A phenylalanine on a helix of the target, preceded by a loop bearing tyrosine, arginine and proline side chains, marked the binding site on DprA-like DNA processing chain A from Pseudonocardiaceae. The binder was a helical miniprotein of 72 residues. All complexes were computer models, and all outcomes were predicted from them rather than measured.

The target sequence, possibly a single domain of the protein, was: MLITGSREWTDTTVIRDALASVWHPKTILMSGKNRRGADAMCEGCWKQWGGRVDCYPAQWYVDGEYRPSAGFRRNEEMVQSAVNLGAERCLAFIVDGSPGATHAAELARAKGIWTTFYRATSQREPALSSQPRVPGGLSLAVPY

The starting binder sequence was: MDMDEFEALFTPEEREAAERVAAANPGLGFFPSFLMEEYNENIEKLEAQGGSPEEFMAAAKREFLEYVEENQ

Backbone model:
């Protein structure tokens, strides 16, 4: 099963309850291995229960050069691996509609993985100020 | 970086190519927002290492166009 989530996620109870709802000792958790937020919490909880975690770290540097899109490409690889392995669920933990977590979750859903969204609002400001803007002509709107 | 700054990096022809690829690749629409999130997370560190916002934007444009080209 796949998890994705915002670096700003803080509510460990939501994480634990969501993971408990899909727990099985032989189920492998697929994570992007972010050092903080939902990825770190999910990995920690699953490992504490004795579960296996398979990580998909991004290659942020290639030949010493920073690659700002590395996480985007990692999300595509991770979701494709989840499809290839027959993953039955995706759990997404999203703060203020954060683009990184939303990207992975929407890609998983578009490829047919049953995806459940858990949402939170940051304590600083309402999500409206951080909402992604649709670029001219680069809309994700695919009406089906 | 904001969406207006990102869009200003591209010619009309480059944006039309991206639109064609976006129709076949549902995730592409998240690419600009993803890059803004990375900018906000990392720009202070990158500037401390001698990088600049202009260099980040150039890298972001290059990588966006590489992605578009790979998916044509």
């Amino acid at each position: 099963m796949l998890i994705t989530g915002s670096r700003e996620w803080t509510d460990t109870t939501v994480i634990r309850d969501a993971l408990a709802s899909v727990w099985h000792p032989k189920t492998i958790l697929m994570s992007g291995k972010n050092r903080r937020g939902a990825d770190a919490m999910c990995e920690g909880c699953w490992k504490q229960w004795g579960g296996r975690v398979d990580c998909y770290p991004a290659q942020w540097y290639v030949d010493g050069e920073y690659r700002p899109s590395a996480g985007f490409r990692r999300n595509e690889e991770m979701v494709q691996s989840a499809v290839n392995l027959g993953a039955e669920r995706c759990l997404a933990f999203i703060v203020d509609g954060s683009p990184g977590a939303t990207h992975a979750a929407e890609l998983a859903r578009a490829k047919g993985i049953w995806t459940t969204f858990y949402r939170a609002t940051s304590q600083r400001e309402p999500a409206l100020s951080s909402q992604p803007r649709v670029p001219g002509g680069l809309s994700l709107a695919v009406p089906y | 970086m904001d969406m207006d700054e990102f869009e200003a990096l591209f010619t009309p022809e480059e944006r039309e190519a991206a639109e064609r690829v976006a129709a076949a690749n549902p995730g592409l629409g998240f690419f600009p927002s993803f890059l803004m999130e990375e900018y906000n997370e990392n720009i202070e560190k990158l500037e401390a290492q001698g990088g600049s916002p202009e260099e980040f934007m150039a890298a972001a444009k290059r990588e966006f166009l590489e992605y578009v080209e790979e998916n044509q």

In the starting model, the binder's third and fourth helices met that phenylalanine, Phe72, and the target loop around Pro68. The third helix also reached target Arg7, Arg36 and the stretch from Pro99 to Glu106. Each candidate was made from the running best, initially this design, and compared with it.

The first candidate combined G29D and E38F. Binder Gly29 had only grazed target Leu140, whereas Glu38 had formed a salt bridge with target Arg7, lain against Trp60 and hydrogen-bonded to Tyr66. The pair was predicted to weaken binding and was dropped. No reliable pose emerged. Phenylalanine could supply neither polar interaction of the glutamate, a plausible cost, although the new aspartate may also have contributed.

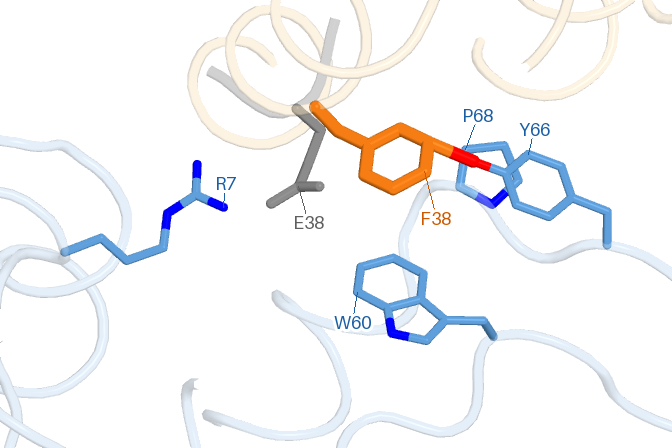
E38F near target Arg7, Trp60 and Tyr66, with the old side chain in gray, the new one in orange and target residues in blue. In every panel, a dashed line is a polar contact in that particular model; the text goes by what most predictions agree on, which may be fewer bonds.

E19Q and F56S came next. Binder Glu19 had lain at the fringe of target Gly137, and binder Phe56 had rested against target Tyr66 and Pro68. The candidate came out far behind in the prediction and could not be placed with confidence. Serine probably left those rings without a hydrophobic partner, but the replacements were not separated.

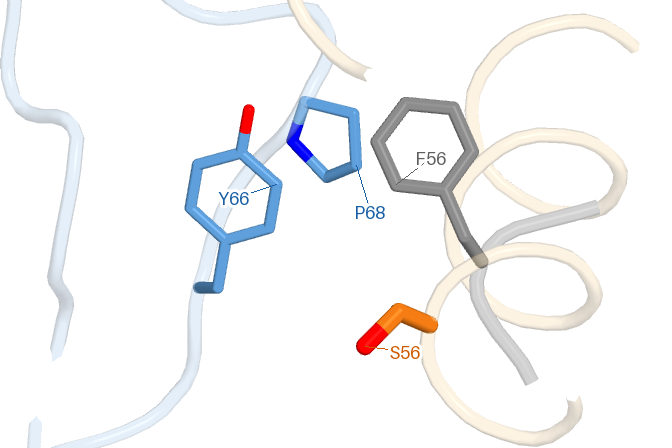
F56S beside target Tyr66 and Pro68.

F34Q alone replaced a third-helix ring that had contacted target Gly71, Phe72 and Gly100. It was predicted to strengthen binding and became the running best. Gln34 stayed against target Phe72 and Gly100, reached Pro99 and His103, and hydrogen-bonded to the histidine, suggesting that this spot suited a side chain with a polar tip. Elsewhere, binder Asp4 and Glu7 gained salt bridges to target Arg133 and binder Phe6 met target Pro135, while binder Asn42 lost its hydrogen bond to target Tyr66.

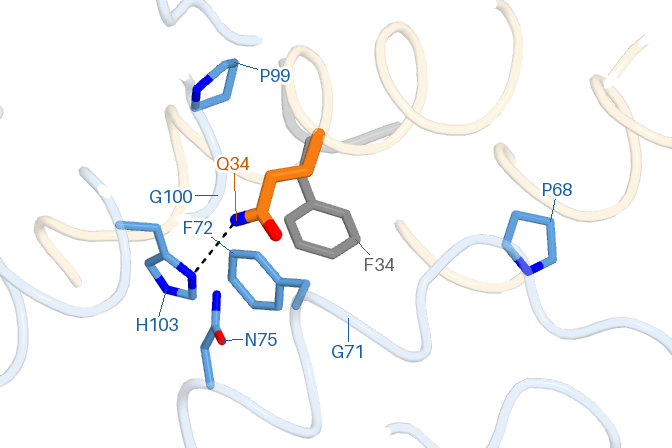
F34Q among target Phe72, Pro99, Gly100 and His103.

D4P, F56M and E63A were then made together. Binder Asp4 had paired with target Arg133, and Phe56 had covered target Tyr66 and Pro68. Binder Glu63 had formed a salt bridge with target Arg67 and hydrogen bonds to the backbone and side chain of Ser69. The calculation strongly disfavored the combination, which had no dependable pose. Alanine could not maintain that polar network, though the proline or the missing aromatic ring may have mattered as well.

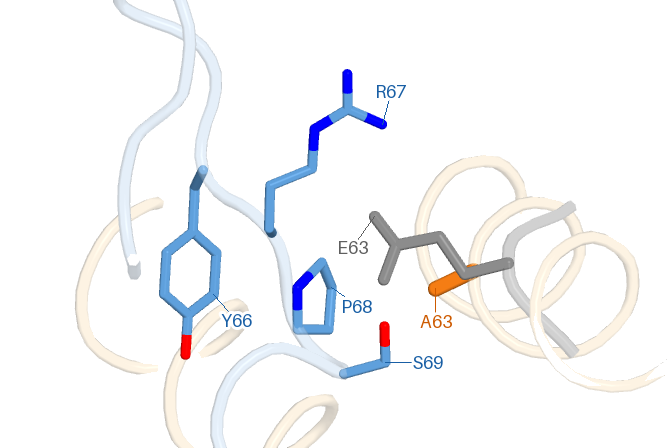
E63A laid onto the earlier design's pose, near target Arg67, Pro68 and Ser69.

F31Q changed a third-helix residue that had leaned on target Ser69 and Phe72. It was predicted to be severely damaging, and the binder's placement became uncertain. A polar amide was probably a poor substitute for nonpolar surface against the target's phenylalanine.

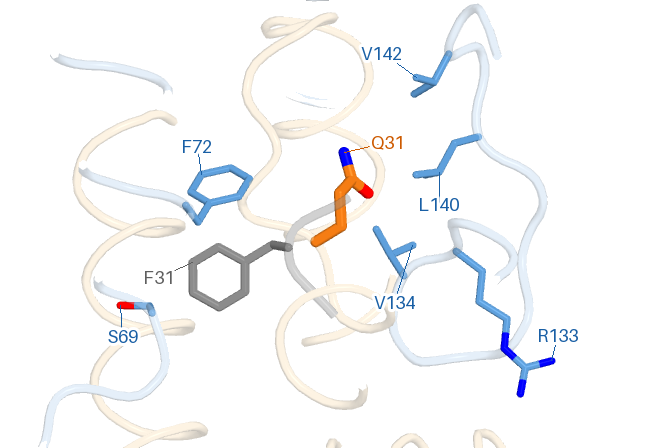
F31Q superimposed on the earlier pose, with target Ser69 and Phe72.

F10W enlarged a binder loop residue that had touched target Pro135. The candidate was markedly inferior by the score, with no trustworthy complex to inspect. The larger ring may have crowded the proline or the binder's own fold, but the contacts did not settle the cause.

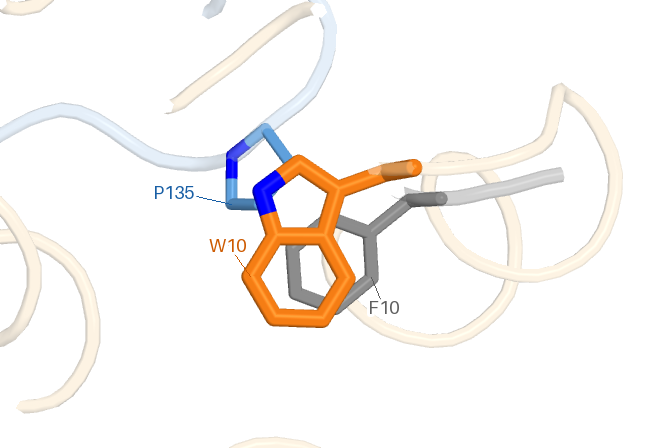
F10W next to target Pro135.

Q34F and L35Y restored the original ring at one position and added a ring beside it. Binder Gln34 had hydrogen-bonded to target His103, and binder Leu35 had contacted target Pro68. This candidate came out behind in the prediction. Phe34 returned to target Gly71, Phe72 and Gly100 without the histidine bond, while Tyr35 lay against target Pro68 and Ser69. The result agreed with the earlier preference for glutamine and left the tyrosine's own effect unknown.

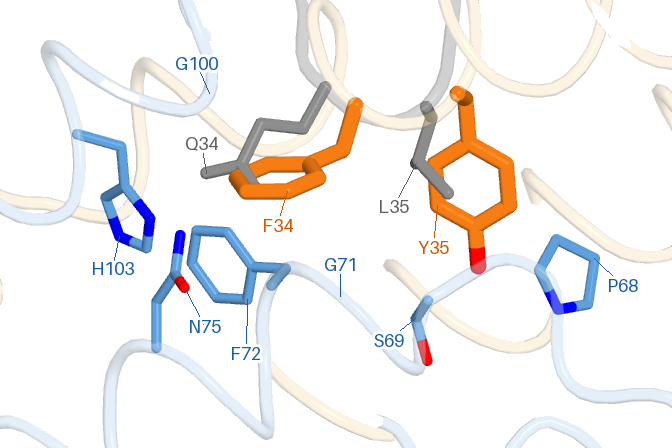
Q34F and L35Y with target Pro68, Ser69, Phe72 and His103.

E7R, E19K and E41Q all removed negative charge. Binder Glu7 had engaged target Arg133 and Pro135, Glu19 had touched target Leu138, and Glu41 had paired with target Arg7 and Arg36 close to the like-charged Glu8. The set was predicted to be tolerated, without gain, and was not kept. In a shifted pose, binder Arg7 and Lys19 made no lasting contact, and other first-helix contacts disappeared. Gln41 hydrogen-bonded to target Arg7 and Glu8, so relief of repulsion there may have offset the losses.

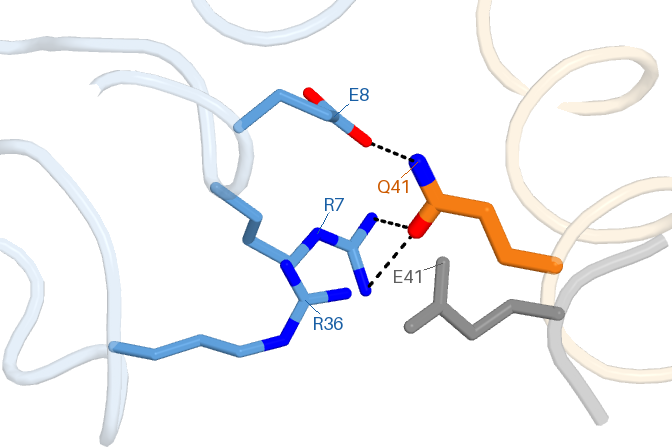
E41Q among target Arg7, Glu8 and Arg36.

F30D replaced a third-helix ring that had spread across target Thr102, His103, Glu106, Pro132 and Val142. It was predicted to weaken binding greatly, and no convincing pose remained. Aspartate likely gave up broad packing while bringing a negative charge toward target Glu106.

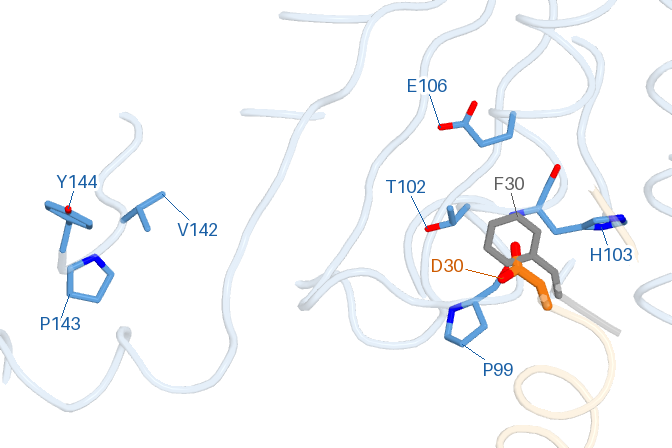
F30D near target Thr102, His103, Glu106 and Val142.

F30D was also tried with M3F and Q34L. Besides the contacts of binder Phe30, this involved those of Met3 with target Arg133 and of Gln34 with target Phe72, Pro99, Gly100 and His103. The candidate was heavily disfavored by the calculation and lacked a reliable pose. F30D could have sufficed, given its effect alone, and leucine was also unable to hydrogen-bond to the histidine.

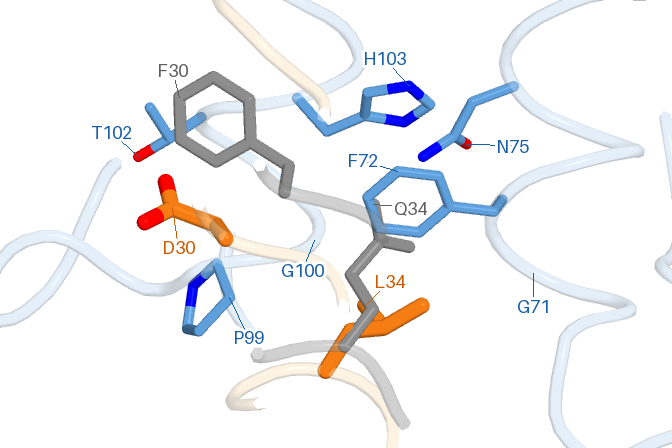
Q34L and F30D with target Phe72, Pro99, Thr102 and His103.

Another candidate joined L28G, F56L and E63I. Binder Leu28 had touched target Val134, Phe56 had met target Tyr66 and Pro68, and Glu63 had bonded to target Arg67 and Ser69. It fell far behind in the prediction, with its position unresolved. As with the earlier changes at binder positions 56 and 63, a poorer fit to the target loop was plausible, although glycine could also have loosened the start of the third helix.

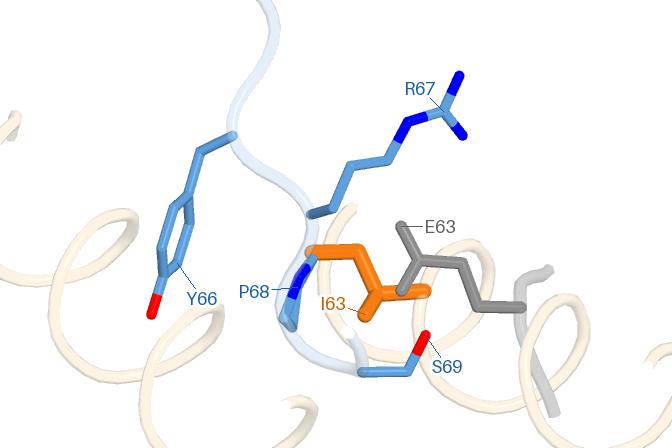
E63I placed on the earlier pose, beside target Arg67, Pro68 and Ser69.

L35T and L46M altered binder leucines that had lain against target Pro68 and Tyr66, respectively. The pair was much inferior by the score and yielded no dependable complex. Threonine is shorter, more polar and less suited to helices than leucine, which may explain the result, but methionine's share was not isolated.

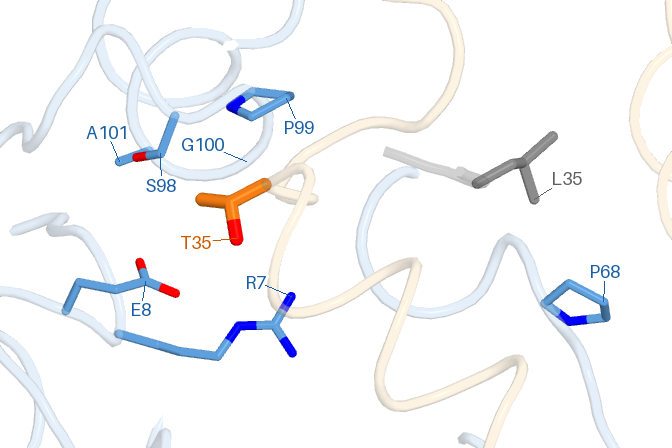
L35T overlaid on the earlier pose, with target Arg7, Pro68, Pro99 and Gly100.

F31M and A59K changed binder Phe31, which had contacted target Ser69 and Phe72, and binder Ala59, which had touched target Pro68. Together they were predicted to strengthen binding greatly, and both entered the running best. Met31 preserved the contacts of the ring. Lys59 stayed against target Pro68 and added a salt bridge to Glu65 and a hydrogen bond to the Tyr66 backbone. These bonds offered a likely explanation, although neither replacement was tested alone. Among other adjustments, binder Asn42 regained its bond to target Tyr66, binder Leu46 left that tyrosine, and binder Glu41 lost its salt bridge to target Arg7.

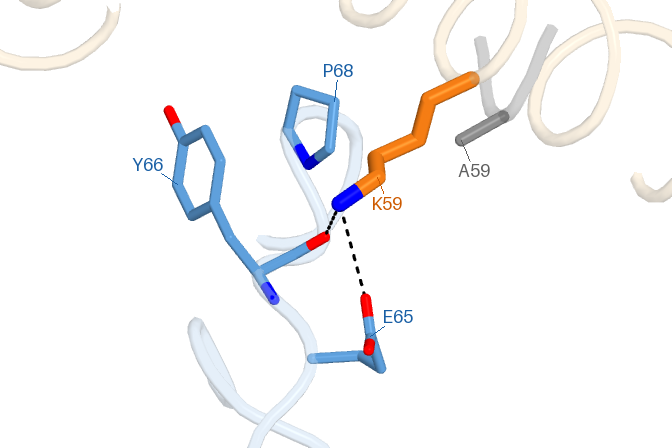
A59K beside target Glu65, Tyr66 and Pro68.

G27P and L28K lay where a binder loop entered the third helix. Gly27 had brushed target Phe72 and His103, and Leu28 had rested on target Val134. The pair was predicted to be highly damaging, leaving no credible pose. Proline may have strained the turn, or lysine may have been ill suited to a nonpolar contact.

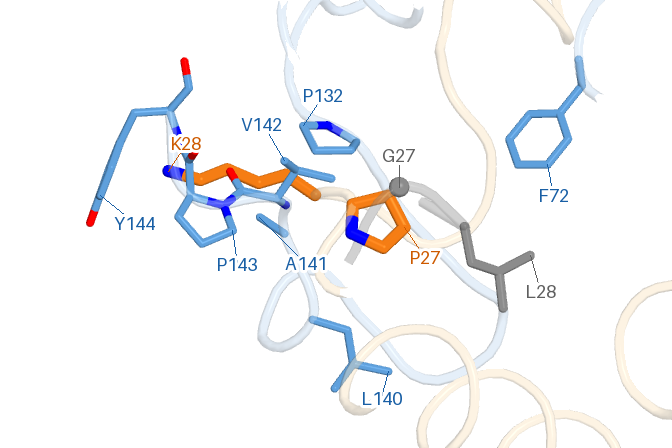
L28K and G27P laid onto the earlier pose, with target Phe72, Pro132, Leu140 and Val142.

L28W and E41Y put aromatic rings where binder Leu28 had met target Val134 and binder Glu41 had paired with target Arg36 near Glu8. The calculation strongly disfavored this candidate, and its placement was uncertain. Tryptophan may have been too bulky. Every replacement of Leu28 had accompanied a large setback, though always alongside other changes.

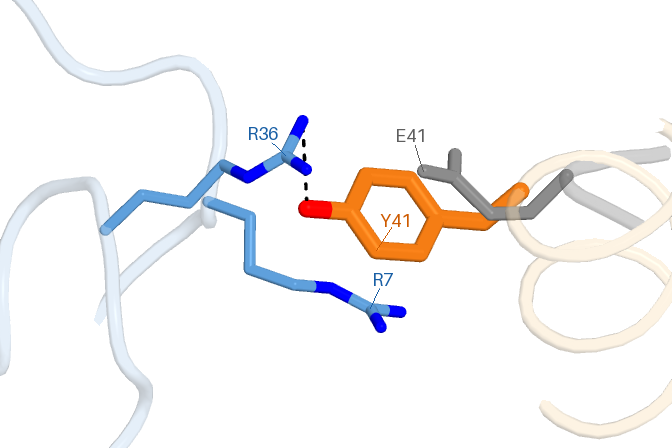
E41Y near target Arg7 and Arg36.

G27L, E41F and K45E followed. Binder Gly27 had made only glancing contact with target Phe72 and His103, Glu41 had sat by target Arg36 and Glu8, and binder Lys45 had no steady partner. The candidate was superior by the score, and all three replacements were carried forward. Leu27 reached target Glu106 and Leu107, Phe41 lay against target Arg7 and Arg36, and binder Glu45 stayed free. Binder Phe30 gained contact with target Pro99, while binder Gly29 lost a backbone hydrogen bond to target Arg133. Added nonpolar packing, a ring against arginines and less repulsion from target Glu8 could each have helped.

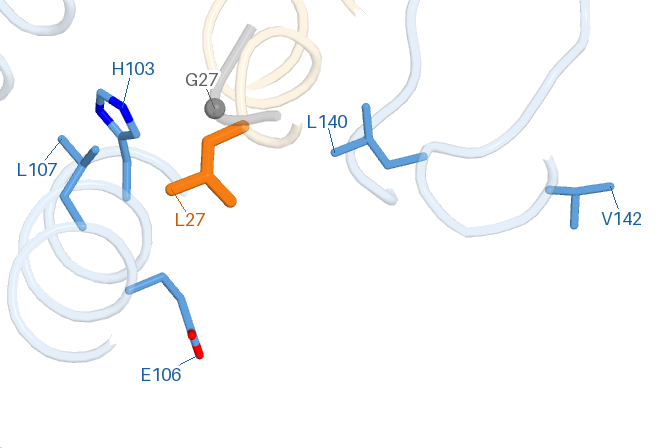
G27L with target His103, Glu106 and Leu107.

Q49R changed a third-helix residue that had no persistent contact with the target. It came out about level in the prediction and was not retained. The arginine also found no steady partner, consistent with a position outside the main interface.

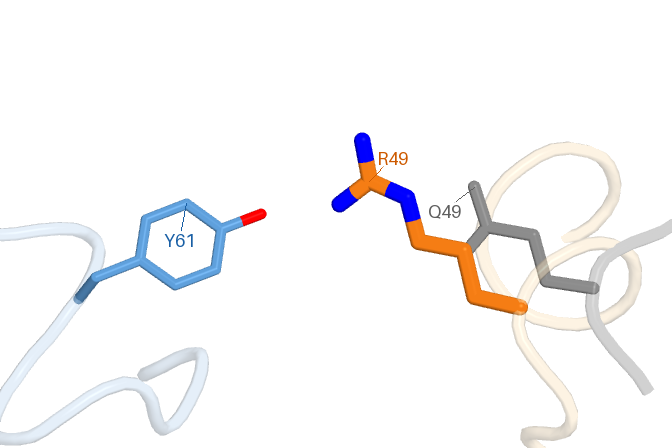
Q49R and target Tyr61.

Q49R was then combined with E38D and N40R. Binder Glu38 had engaged target Arg7, Trp60, Tyr66 and Pro68, whereas binder Asn40 and Gln49 had no stable contacts. The combination was predicted to be tolerated, with little change, and the running best stood. Asp38 kept the salt bridge to target Arg7 and the contact with Trp60, but lost Tyr66 and Pro68. Binder Arg40 approached the like-charged target Arg124, and binder Arg49 met target Tyr61. Binder Glu37 gained a hydrogen bond to target Ser98, while binder Glu7 lost its bonds to the target backbone. Gains and losses may have roughly cancelled.

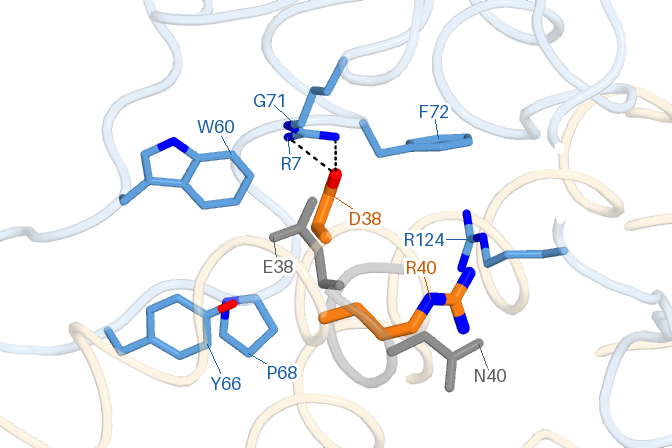
E38D and N40R with target Arg7, Trp60, Tyr66 and Arg124.

The best design overall carried G27L, F31M, F34Q, E41F, K45E and A59K. It came out far ahead of the start in the prediction, with a confidently modelled interface. Its sequence was: MDMDEFEALFTPEEREAAERVAAANPLLGFMPSQLMEEYNFNIEELEAQGGSPEEFMAKAKREFLEYVEENQ

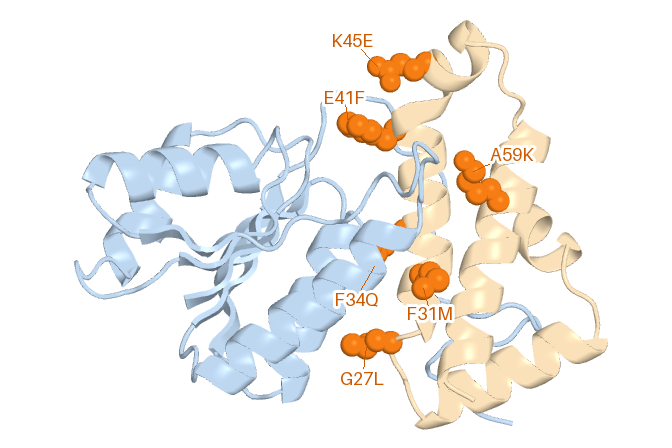
The final complex, with the target in pale blue, the binder in pale orange and side chains that differ from the start as orange spheres.

Taken together, the predictions favored a third helix that combined hydrophobic packing with well-placed polar groups. Single replacements gave the clearest evidence: phenylalanine over aspartate at binder position 30, against target Thr102, His103 and Glu106, and glutamine over phenylalanine at 34, within bonding reach of target His103. Position 31, against target Phe72, appeared to need a nonpolar side chain, either phenylalanine or methionine.

Combined replacements supported, less directly, an acid at binder position 38 for target Arg7, leucine at 27 near target Leu107, and phenylalanine at 41 against target Arg7 and Arg36. The target loop from Glu65 to Ser69 was best served by binder Leu35 and Phe56 for packing, with Lys59 and Glu63 supplying complementary charges and hydrogen bonds to its backbone. The calculation disfavored aspartate at binder position 30, glutamine at 31 and tryptophan at 10, along with every combination that replaced binder Leu28, Leu35, Phe56 or Glu63.